# Editing a minibinder against a Galdieria ABC transporter domain-containing protein

The target is an ABC transporter domain-containing protein from Galdieria.

Target sequence: MKGSFYTPLVVHGRALCYSPAQRDLLIDRLHLSLPPGSACIIQGANASGKSTFLRDLLNLGEHVSGWLQRNSGIHYLGENDKDSFRQDLTLYGCLKLFCRKAGMPYQEVSWALRAVNLIHVHDQKYSLLSQGQRKRASLARLLVVPRALWLLDEPTLALDTNSLTILEQIIHFHRMQGGCVVAATHTHIDIPDSTRIRLGDLDTL

Starting minibinder: MIELDDEQFDDFYDRFSERYKEEMLEAKKKLSSEELFELIKKRAREFLAENGVTSEDIAYRYARRLYFKIIQSKN

Predicted starting complex, target first:
Amino acid sequence: MKGSFYTPLVVHGRALCYSPAQRDLLIDRLHLSLPPGSACIIQGANASGKSTFLRDLLNLGEHVSGWLQRNSGIHYLGENDKDSFRQDLTLYGCLKLFCRKAGMPYQEVSWALRAVNLIHVHDQKYSLLSQGQRKRASLARLLVVPRALWLLDEPTLALDTNSLTILEQIIHFHRMQGGCVVAATHTHIDIPDSTRIRLGDLDTL
Amino acid sequence: MIELDDEQFDDFYDRFSERYKEEMLEAKKKLSSEELFELIKKRAREFLAENGVTSEDIAYRYARRLYFKIIQSKN
């Protein structure tokens, strides 16, 4: 693979309106454009609907109206990503399984494990990894199967300093390859040159 | 299991570092991450070609490993 996700437009939304079931309109007429390499940060309090908005965006907006066009290559990383891993397999085995399901060569596993500093435990059962190691395993999952759009739901939550550094490094690398990121967070995150959208405010962006 | 390419990469990295260490240290200080990665791709392509390897895919895969090893190193 030449490592470019370039397309003229990864995500384009025009006049997006987001209204989750049994709730008031949270976004009214948002214009969102994510050209290659761009990033968008969705902010708001924990109960503001950030996760629901990301999942609705993933499924083409059951609660999102307006016009939306997006690249079909999407990764979603949520709070329960550990449930995507087989507890009885080695870390390497879990990542190989992700590659096989996506038709990717197994060569992607080794480089991903090195990028997230987990190569030394590649043969350990996933169930025996520490919480910090499991968090970094989820980051490796993003790398083994290339996808143009990353939807990251509270990606900094409970990360130690090393894991946060790794997260920032892989996001930056993804964007350099033309990839896009939408990150939902209730805390401050420093992603350069990002568009910010705050849920729960009447006058969002 | 770890693939044989990992051992080949470690040998490559040692040889690459010996030739390009000072350039990479200066580039890490002065260049943006994007500029640094483009330089690493260029040097990896050139170095691999001297050893008979002209595949762009192999050059890219080595360059991304080099990039992460360089940005994660102390110095």

Every structure and outcome here is a computed prediction, and no binding has been measured.

## F9Y, R64K and K74P

Checked in silico, F9Y, R64K and K74P together look like an upgrade on the starting design. Only position 64, on the binder's third helix, holds steady contact with the target. Lysine there does what arginine did, forming a salt bridge with target E108 and lying against W111 and F173. Position 9 in helix 1 and position 74 in the tail make no lasting contact, so the contacts leave the gain unexplained. This mutant becomes the template, the design on which further edits are made.

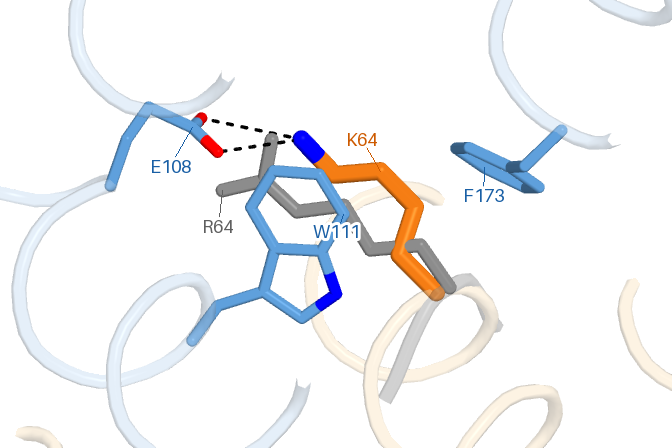
R64K beside target E108, W111 and F173, with the old side chain gray, the new one orange and target residues blue. In every panel, a dashed line is a polar contact in that particular model; a bond that most other predictions lack is treated as absent in the text.

## R19Q and K28R

The pair R19Q and K28R seems to help predicted binding. Both sit in binder helix 1, and neither position engages the target before or after. Elsewhere, binder D6 leaves target S110 and R114 to hydrogen-bond with Q107, binder Y9 settles against that glutamine, and binder R61 moves from it to target P105. Any benefit is presumably indirect. Both edits join the template.

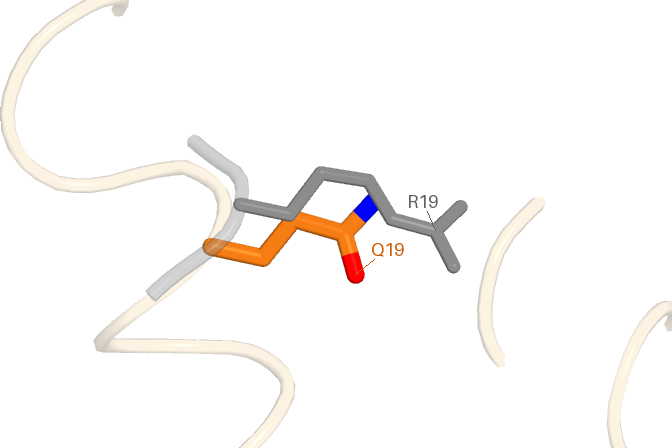
R19Q, with the old binder laid onto the new pose and no target residue near enough to draw.

## Y9F and R15Q

With Y9F and R15Q in helix 1, the target is predicted to be engaged about as well as by the template. Phenylalanine rests against target Q107 as tyrosine does, suggesting that the hydroxyl matters little here, and position 15 stays out of contact. Binder R61 gains a salt bridge to target E108 without evident benefit. Neither edit is kept.

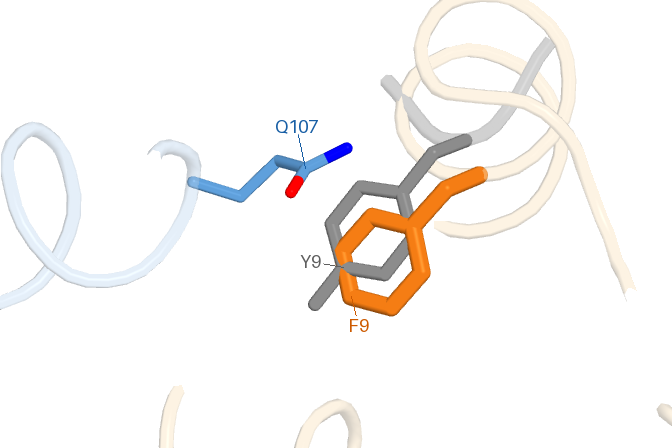
Y9F next to target Q107.

## R28K, K29G, K41M and V53I

The R28K, K29G, K41M and V53I mutant is expected to bind about as tightly as the template. These positions lie in helix 1, helix 2 and a loop, and none holds a target contact with either side chain, which may be why the set is tolerated. A hydrogen bond appears between binder R61 and target Q107. The template stays as it is.

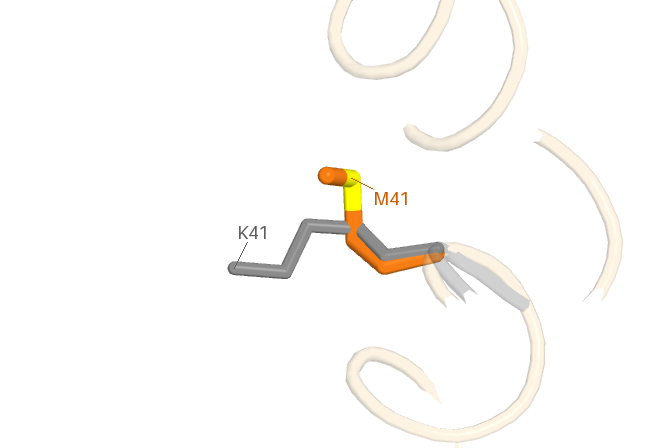
K41M, with no target residue close enough to show.

## Y60I, R61Y and Y67L

In silico, Y60I, R61Y and Y67L look like a downgrade. All are in helix 3. Binder Y60 lies against target F5 and hydrogen-bonds to Q177; isoleucine cannot make that bond and meets target K2 and G3 instead. The new Y61 trades target P105 for Q107 and W111, while L67 still reaches target F173 and M176.

The pose shifts, taking binder F37 off target F173 and M176 and breaking the bond from binder Q72 to the backbone of target A115. These losses plausibly contribute, and the edits are dropped.

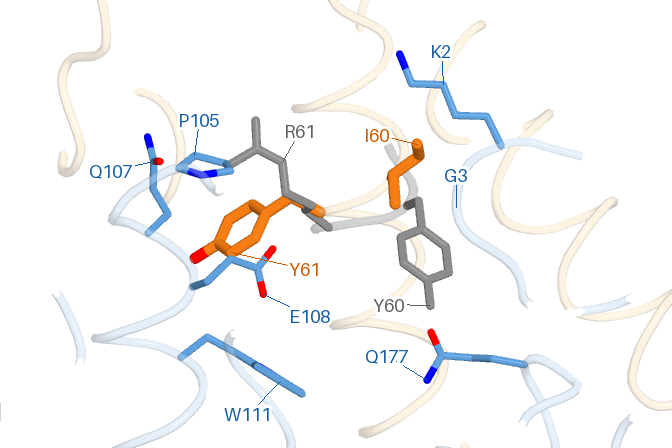
Y60I and R61Y among target K2, G3, P105, Q107, W111 and Q177.

## S33Q, Y67L, I71V and Q72K

The combination of S33Q, Y67L, I71V and Q72K seems to hurt predicted binding badly. In helix 2, binder S33 hydrogen-bonds to target H172, whereas the longer glutamine lies against M176. In helix 3, binder Q72 bonds to target Q169 and the A115 backbone; lysine, lacking the amide that can both donate and accept, only leans on Q169.

The pose moves, and although L67 keeps its partners and V71 adds target H172 and F173, the lost hydrogen bonds may count for more. None of the edits is retained.

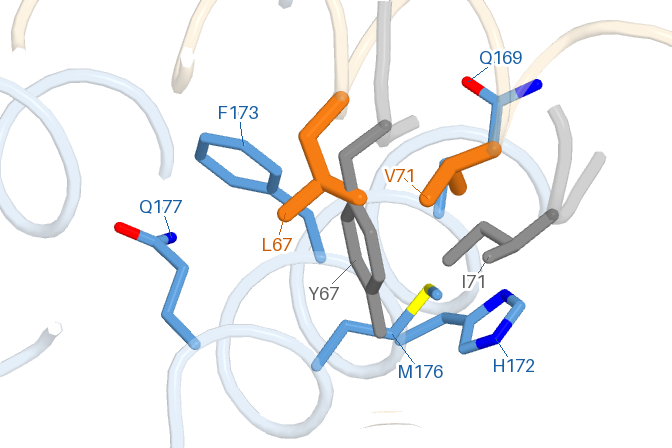
Y67L and I71V near target Q169, H172, F173 and M176, with the old binder laid onto the new pose.

## F37L and F68Y

With F37L and F68Y in place, modelled engagement of the target is worse than the template's. The smaller leucine in helix 2 keeps target F173 but loses M176. Binder F68, in helix 3, sits among target W111, A115, Q169, I170 and F173, and tyrosine keeps all but Q169. A hydroxyl may be unwelcome in such nonpolar surroundings, though either edit could be responsible. The template keeps both phenylalanines.

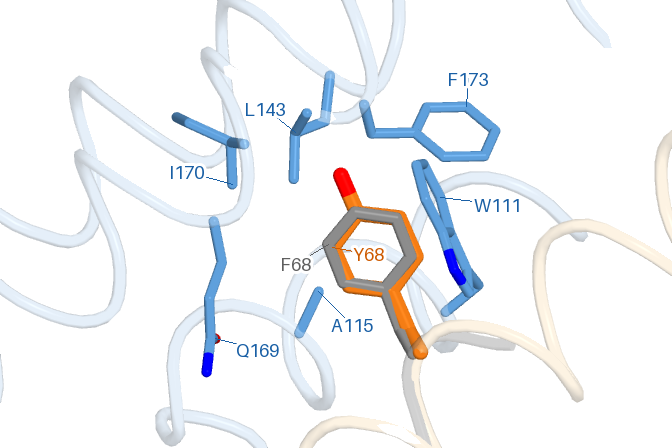
F68Y surrounded by target W111, A115, L143, Q169, I170 and F173.

## D5N, D10E, F12Y and L66F

The mutant carrying D5N, D10E, F12Y and L66F is predicted to bind more tightly than the template. Of the new residues, only E10 in helix 1 even grazes the target, at Q107.

The differences lie mostly at unedited positions. Binder R61 takes over the salt bridge to target E108 from binder K64, which now hydrogen-bonds to the backbone of target L143. Binder F37 gains target Q177, while binder Y67 and F68 lose target M176 and A115 respectively. The edits may alter how the helices sit, but none can be credited alone. All four enter the template.

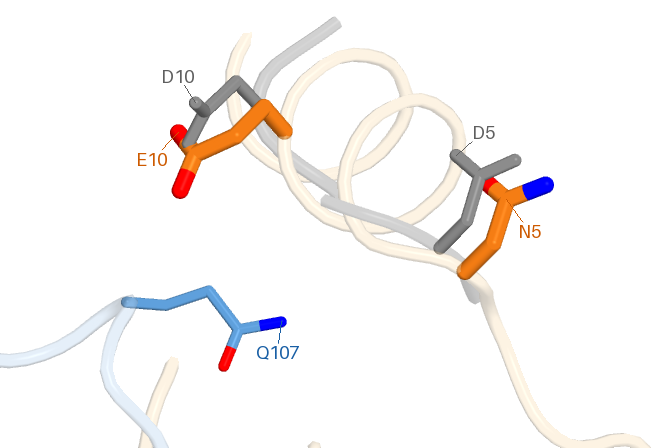
D10E and D5N, shown with target Q107.

## Y9K, R61Q, K64R and I71V

Checked computationally, Y9K, R61Q, K64R and I71V look like a large downgrade. Neutral Q61 loses the salt bridge to target E108 and only skims it and P105. Binder K9 and the shorter V71 likewise keep just a faint touch on target Q107 and Q169 respectively. R64 preserves the lysine's contacts and picks up target E108, so the loosening at the other positions seems the likelier cause. The edits are discarded.

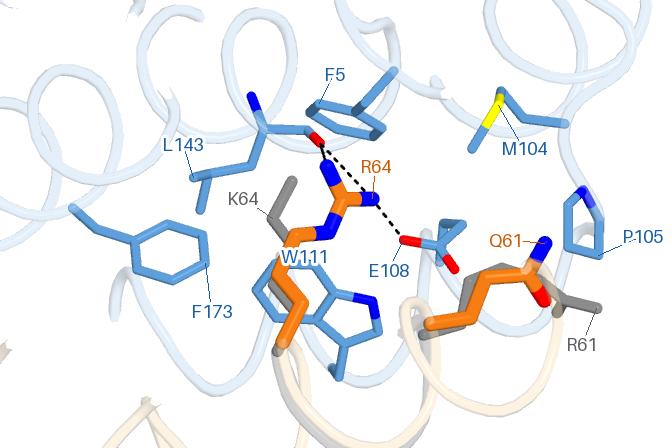
K64R and R61Q with target P105, E108, W111, L143 and F173.

## R65M and F68L

Together, R65M and F68L seem to hurt computed binding severely. Methionine stays on target W111 and removes a positive charge from beside target R114, which in principle should be favorable. Leucine at 68, however, reaches only target W111 and A115, giving up L143, Q169, I170 and F173. An underfilled hydrophobic pocket is a reasonable inference, although the edits are not tested apart. The template is unchanged.

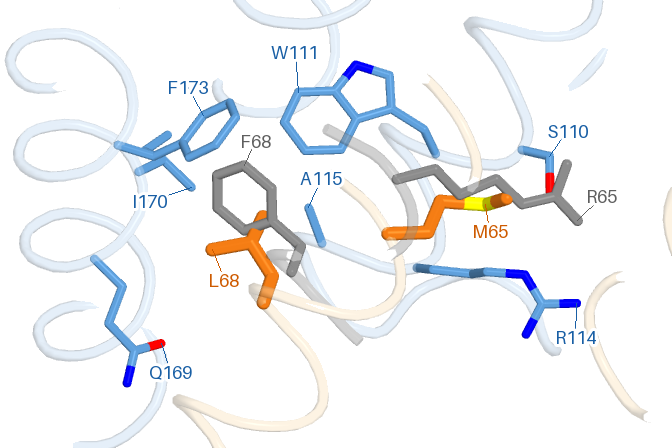
F68L and R65M facing target W111, R114, A115, Q169, I170 and F173.

## K64I and F68V

With K64I and F68V, the target is predicted to be engaged far worse than by the template. The binder cannot be placed reliably, so there are no new contacts to read. In the template, both positions lie against target W111 and F173. Short, beta-branched side chains probably lack the reach for that surface, and they also tend to suit a helix less well. Neither edit is carried forward.

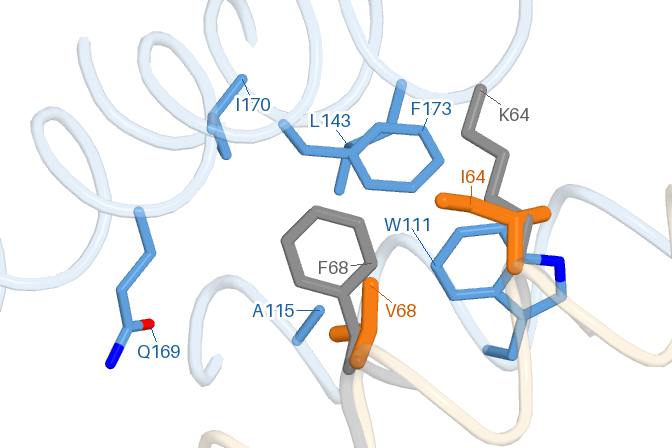
F68V and K64I laid onto the template's pose, near target W111, L143, I170 and F173.

## R65I and F68E

The modelled complex with the R65I and F68E mutant is far weaker than the template's. No trustworthy pose emerges here either. Both original residues touch target W111, and glutamate at 68 would put a charge among target L143, I170 and F173. Burying it is likely to be costly, though R65I may share the blame. Both edits are set aside.

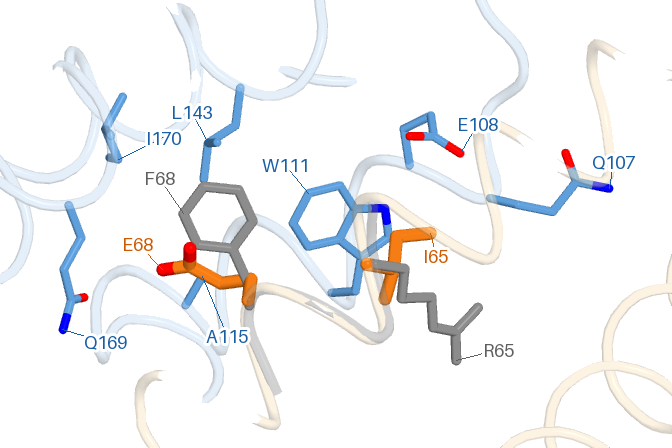
F68E and R65I superimposed on the template's pose, with target E108, W111, A115, L143 and I170.

## K64Y and Q72M

Evaluated in silico, K64Y and Q72M look like a step down. Tyrosine keeps the lysine's hold on target W111, F173 and the L143 backbone, but it also presses against L143, which binder F68 no longer reaches. Methionine at 72 touches target T165 and Q169 but cannot reproduce the glutamine's hydrogen bonds to A115 and Q169. New polar links from binder Y9 and R65 to target E108 apparently do not compensate. The template stands.

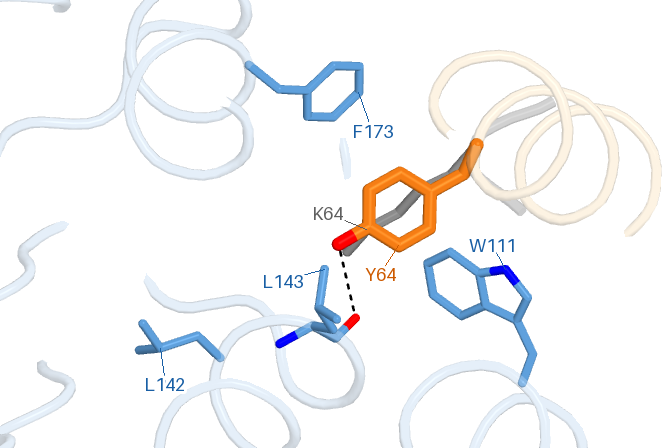
K64Y against target W111, L142, L143 and F173.

## E34R, F37I, R61K and K64F

The set E34R, F37I, R61K and K64F seems to do great harm to predicted binding. The mutant's placement is too uncertain to interpret. In the template, binder E34 only brushes target M176, but F37 covers target F173, M176 and Q177, and R61 pairs with target E108. Phenylalanine at 64 could not supply the side-chain hydrogen bond to target L143. Disturbing helices 2 and 3 at once may be too much, and nothing is kept.

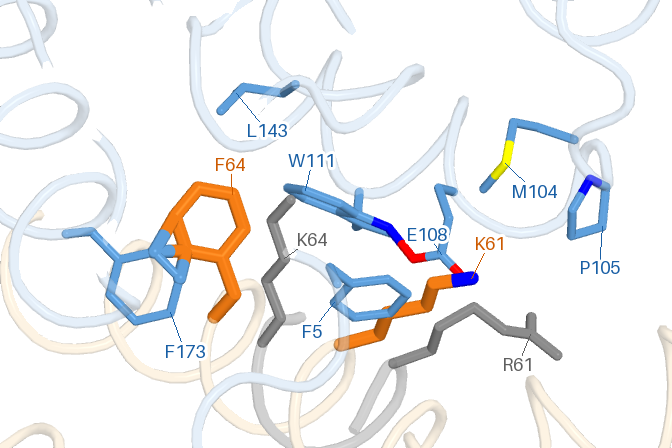
R61K and K64F with target P105, E108, W111, L143 and F173.

## Y9R, E10A, S33N and E34A

With Y9R, E10A, S33N and E34A in place, the binder is expected to engage the target less well than the template does. Helix 1 lets go of target Q107: neither R9 nor A10 holds it, and the hydrogen bond from binder D6 disappears. In helix 2, N33 still touches target H172 but without the serine's hydrogen bond, while A34 rests on target M176. The lost polar contacts may explain the decline. These edits are not adopted.

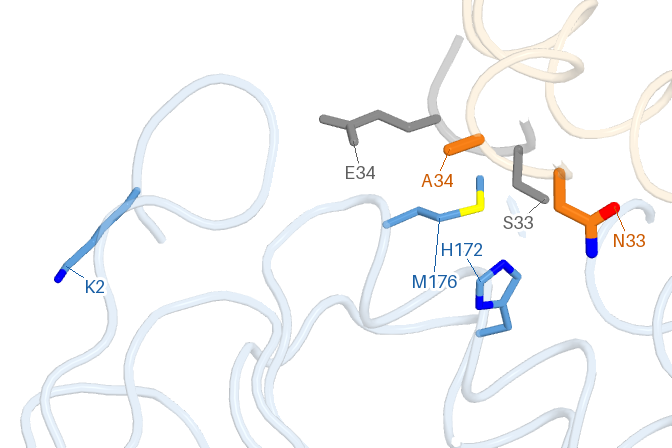
S33N and E34A near target K2, H172 and M176.

## D6V, Y60F, R65E and I71E

The D6V, Y60F, R65E and I71E mutant is computed to bind less tightly than the template. Reversing the charge at 65 yields a salt bridge with target R114 and a hydrogen bond to S110. Against that, V6 loses the bond to target Q107, F60 lacks the hydroxyl that bonds to target Q177 and also leaves F5, and E71 hardly reaches target Q169. Any benefit from E65 appears to be outweighed, and the template is retained.

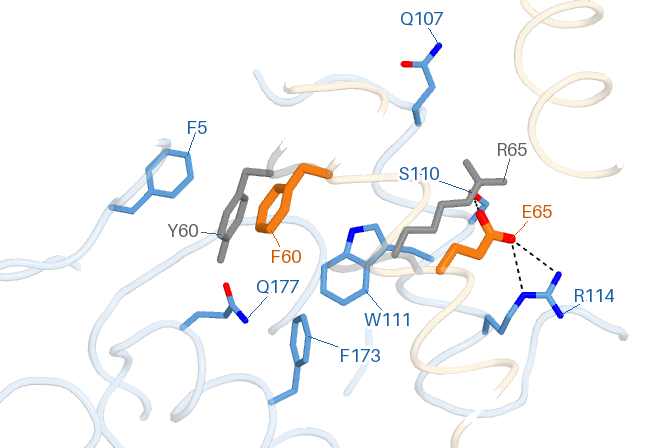
R65E and Y60F with target F5, S110, W111, R114 and Q177.

## E10Q and F37Y

On an in silico check, E10Q and F37Y look like a downgrade. Position 10 gives up only a glancing contact with target Q107. Tyrosine at 37 keeps target F173 and M176 but loses Q177, and nearby binder S33 no longer bonds to target H172. Binder K64 also swaps the target's L143 backbone for E108. The added hydroxyl may unsettle helix 2, though it is not tested alone. Neither edit is kept.

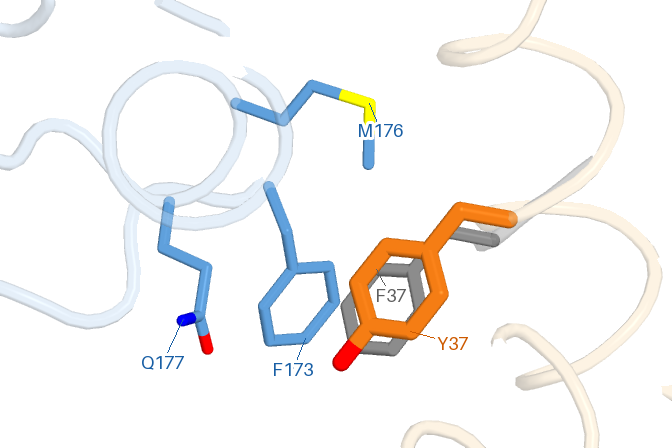
F37Y beside target F173, M176 and Q177.

## Y9F and F47L

Pairing Y9F with F47L seems to weaken predicted binding. F9 still lies against target Q107, and position 47 in helix 2 has no lasting target contact in either form. Yet binder F37 loses target Q177, R61 its salt bridge to target E108, and K64 its bond to target L143. Since Y9F is tolerated in an earlier mutant, suspicion falls on F47L, perhaps through the binder's own packing, although the templates differ. Both edits are left out.

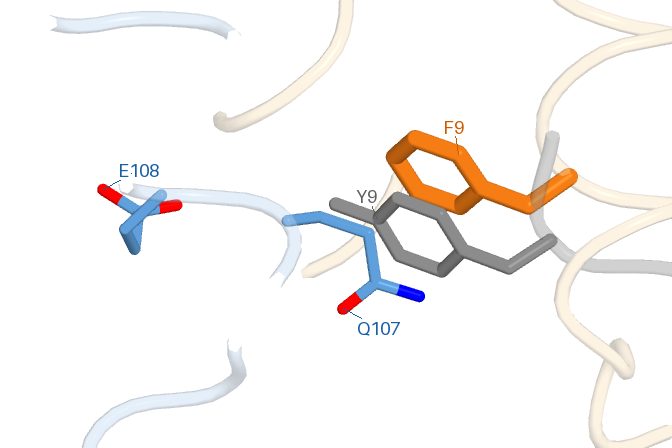
Y9F with target Q107 and E108.

## The resulting design

The best design is the template completed by D5N, D10E, F12Y and L66F, which also carries F9Y, R19Q, K28R, R64K and K74P. It is predicted to bind far better than the starting minibinder, and its interface is modelled with confidence.

Final sequence: MIELNDEQYEDYYDRFSEQYKEEMLEARKKLSSEELFELIKKRAREFLAENGVTSEDIAYRYAKRFYFKIIQSPN

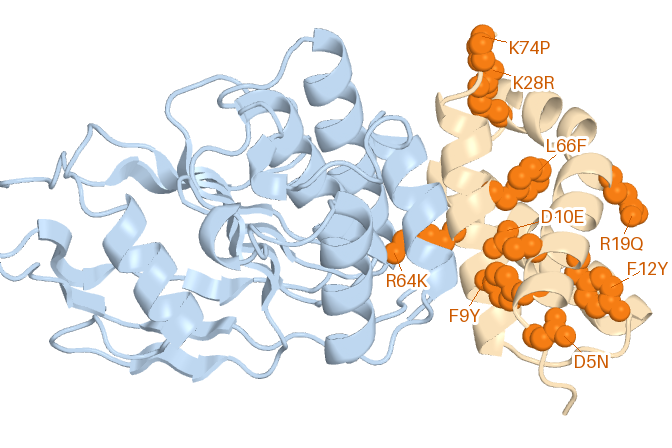
The whole final complex, with the target pale blue, the binder pale orange and side chains that differ from the start as orange spheres.

## What the target wants from a binder

The predictions favor a helix laid across target W111 and F173, with phenylalanine at binder position 68 filling the space they share with target L143, Q169 and I170. Every mutant with a smaller, charged or hydroxyl-bearing residue there fares worse, though each carries another edit too. Binder F37 and Y67 add aromatic cover over target F173, and isoleucine at 71 rests on target Q169.

Around this patch, the predictions favor specific polar partners: serine at binder position 33 for target H172, tyrosine at 60 for target Q177, and glutamine at 72 for target Q169 and the A115 backbone. Long, positive side chains suit positions 61 and 64, with R61 pairing with target E108 and K64 reaching the target's L143 backbone. From helix 1, D6 and an aromatic ring at 9 hold target Q107.

The changes to avoid, on these predictions, are shrinking the central aromatics, putting a charge among the target's hydrophobic residues, and trading hydrogen bonds for simple contact. A new salt bridge is no assurance of improvement. The predicted gains come from mutants that preserve the chemistry of the interface and mostly edit positions outside it.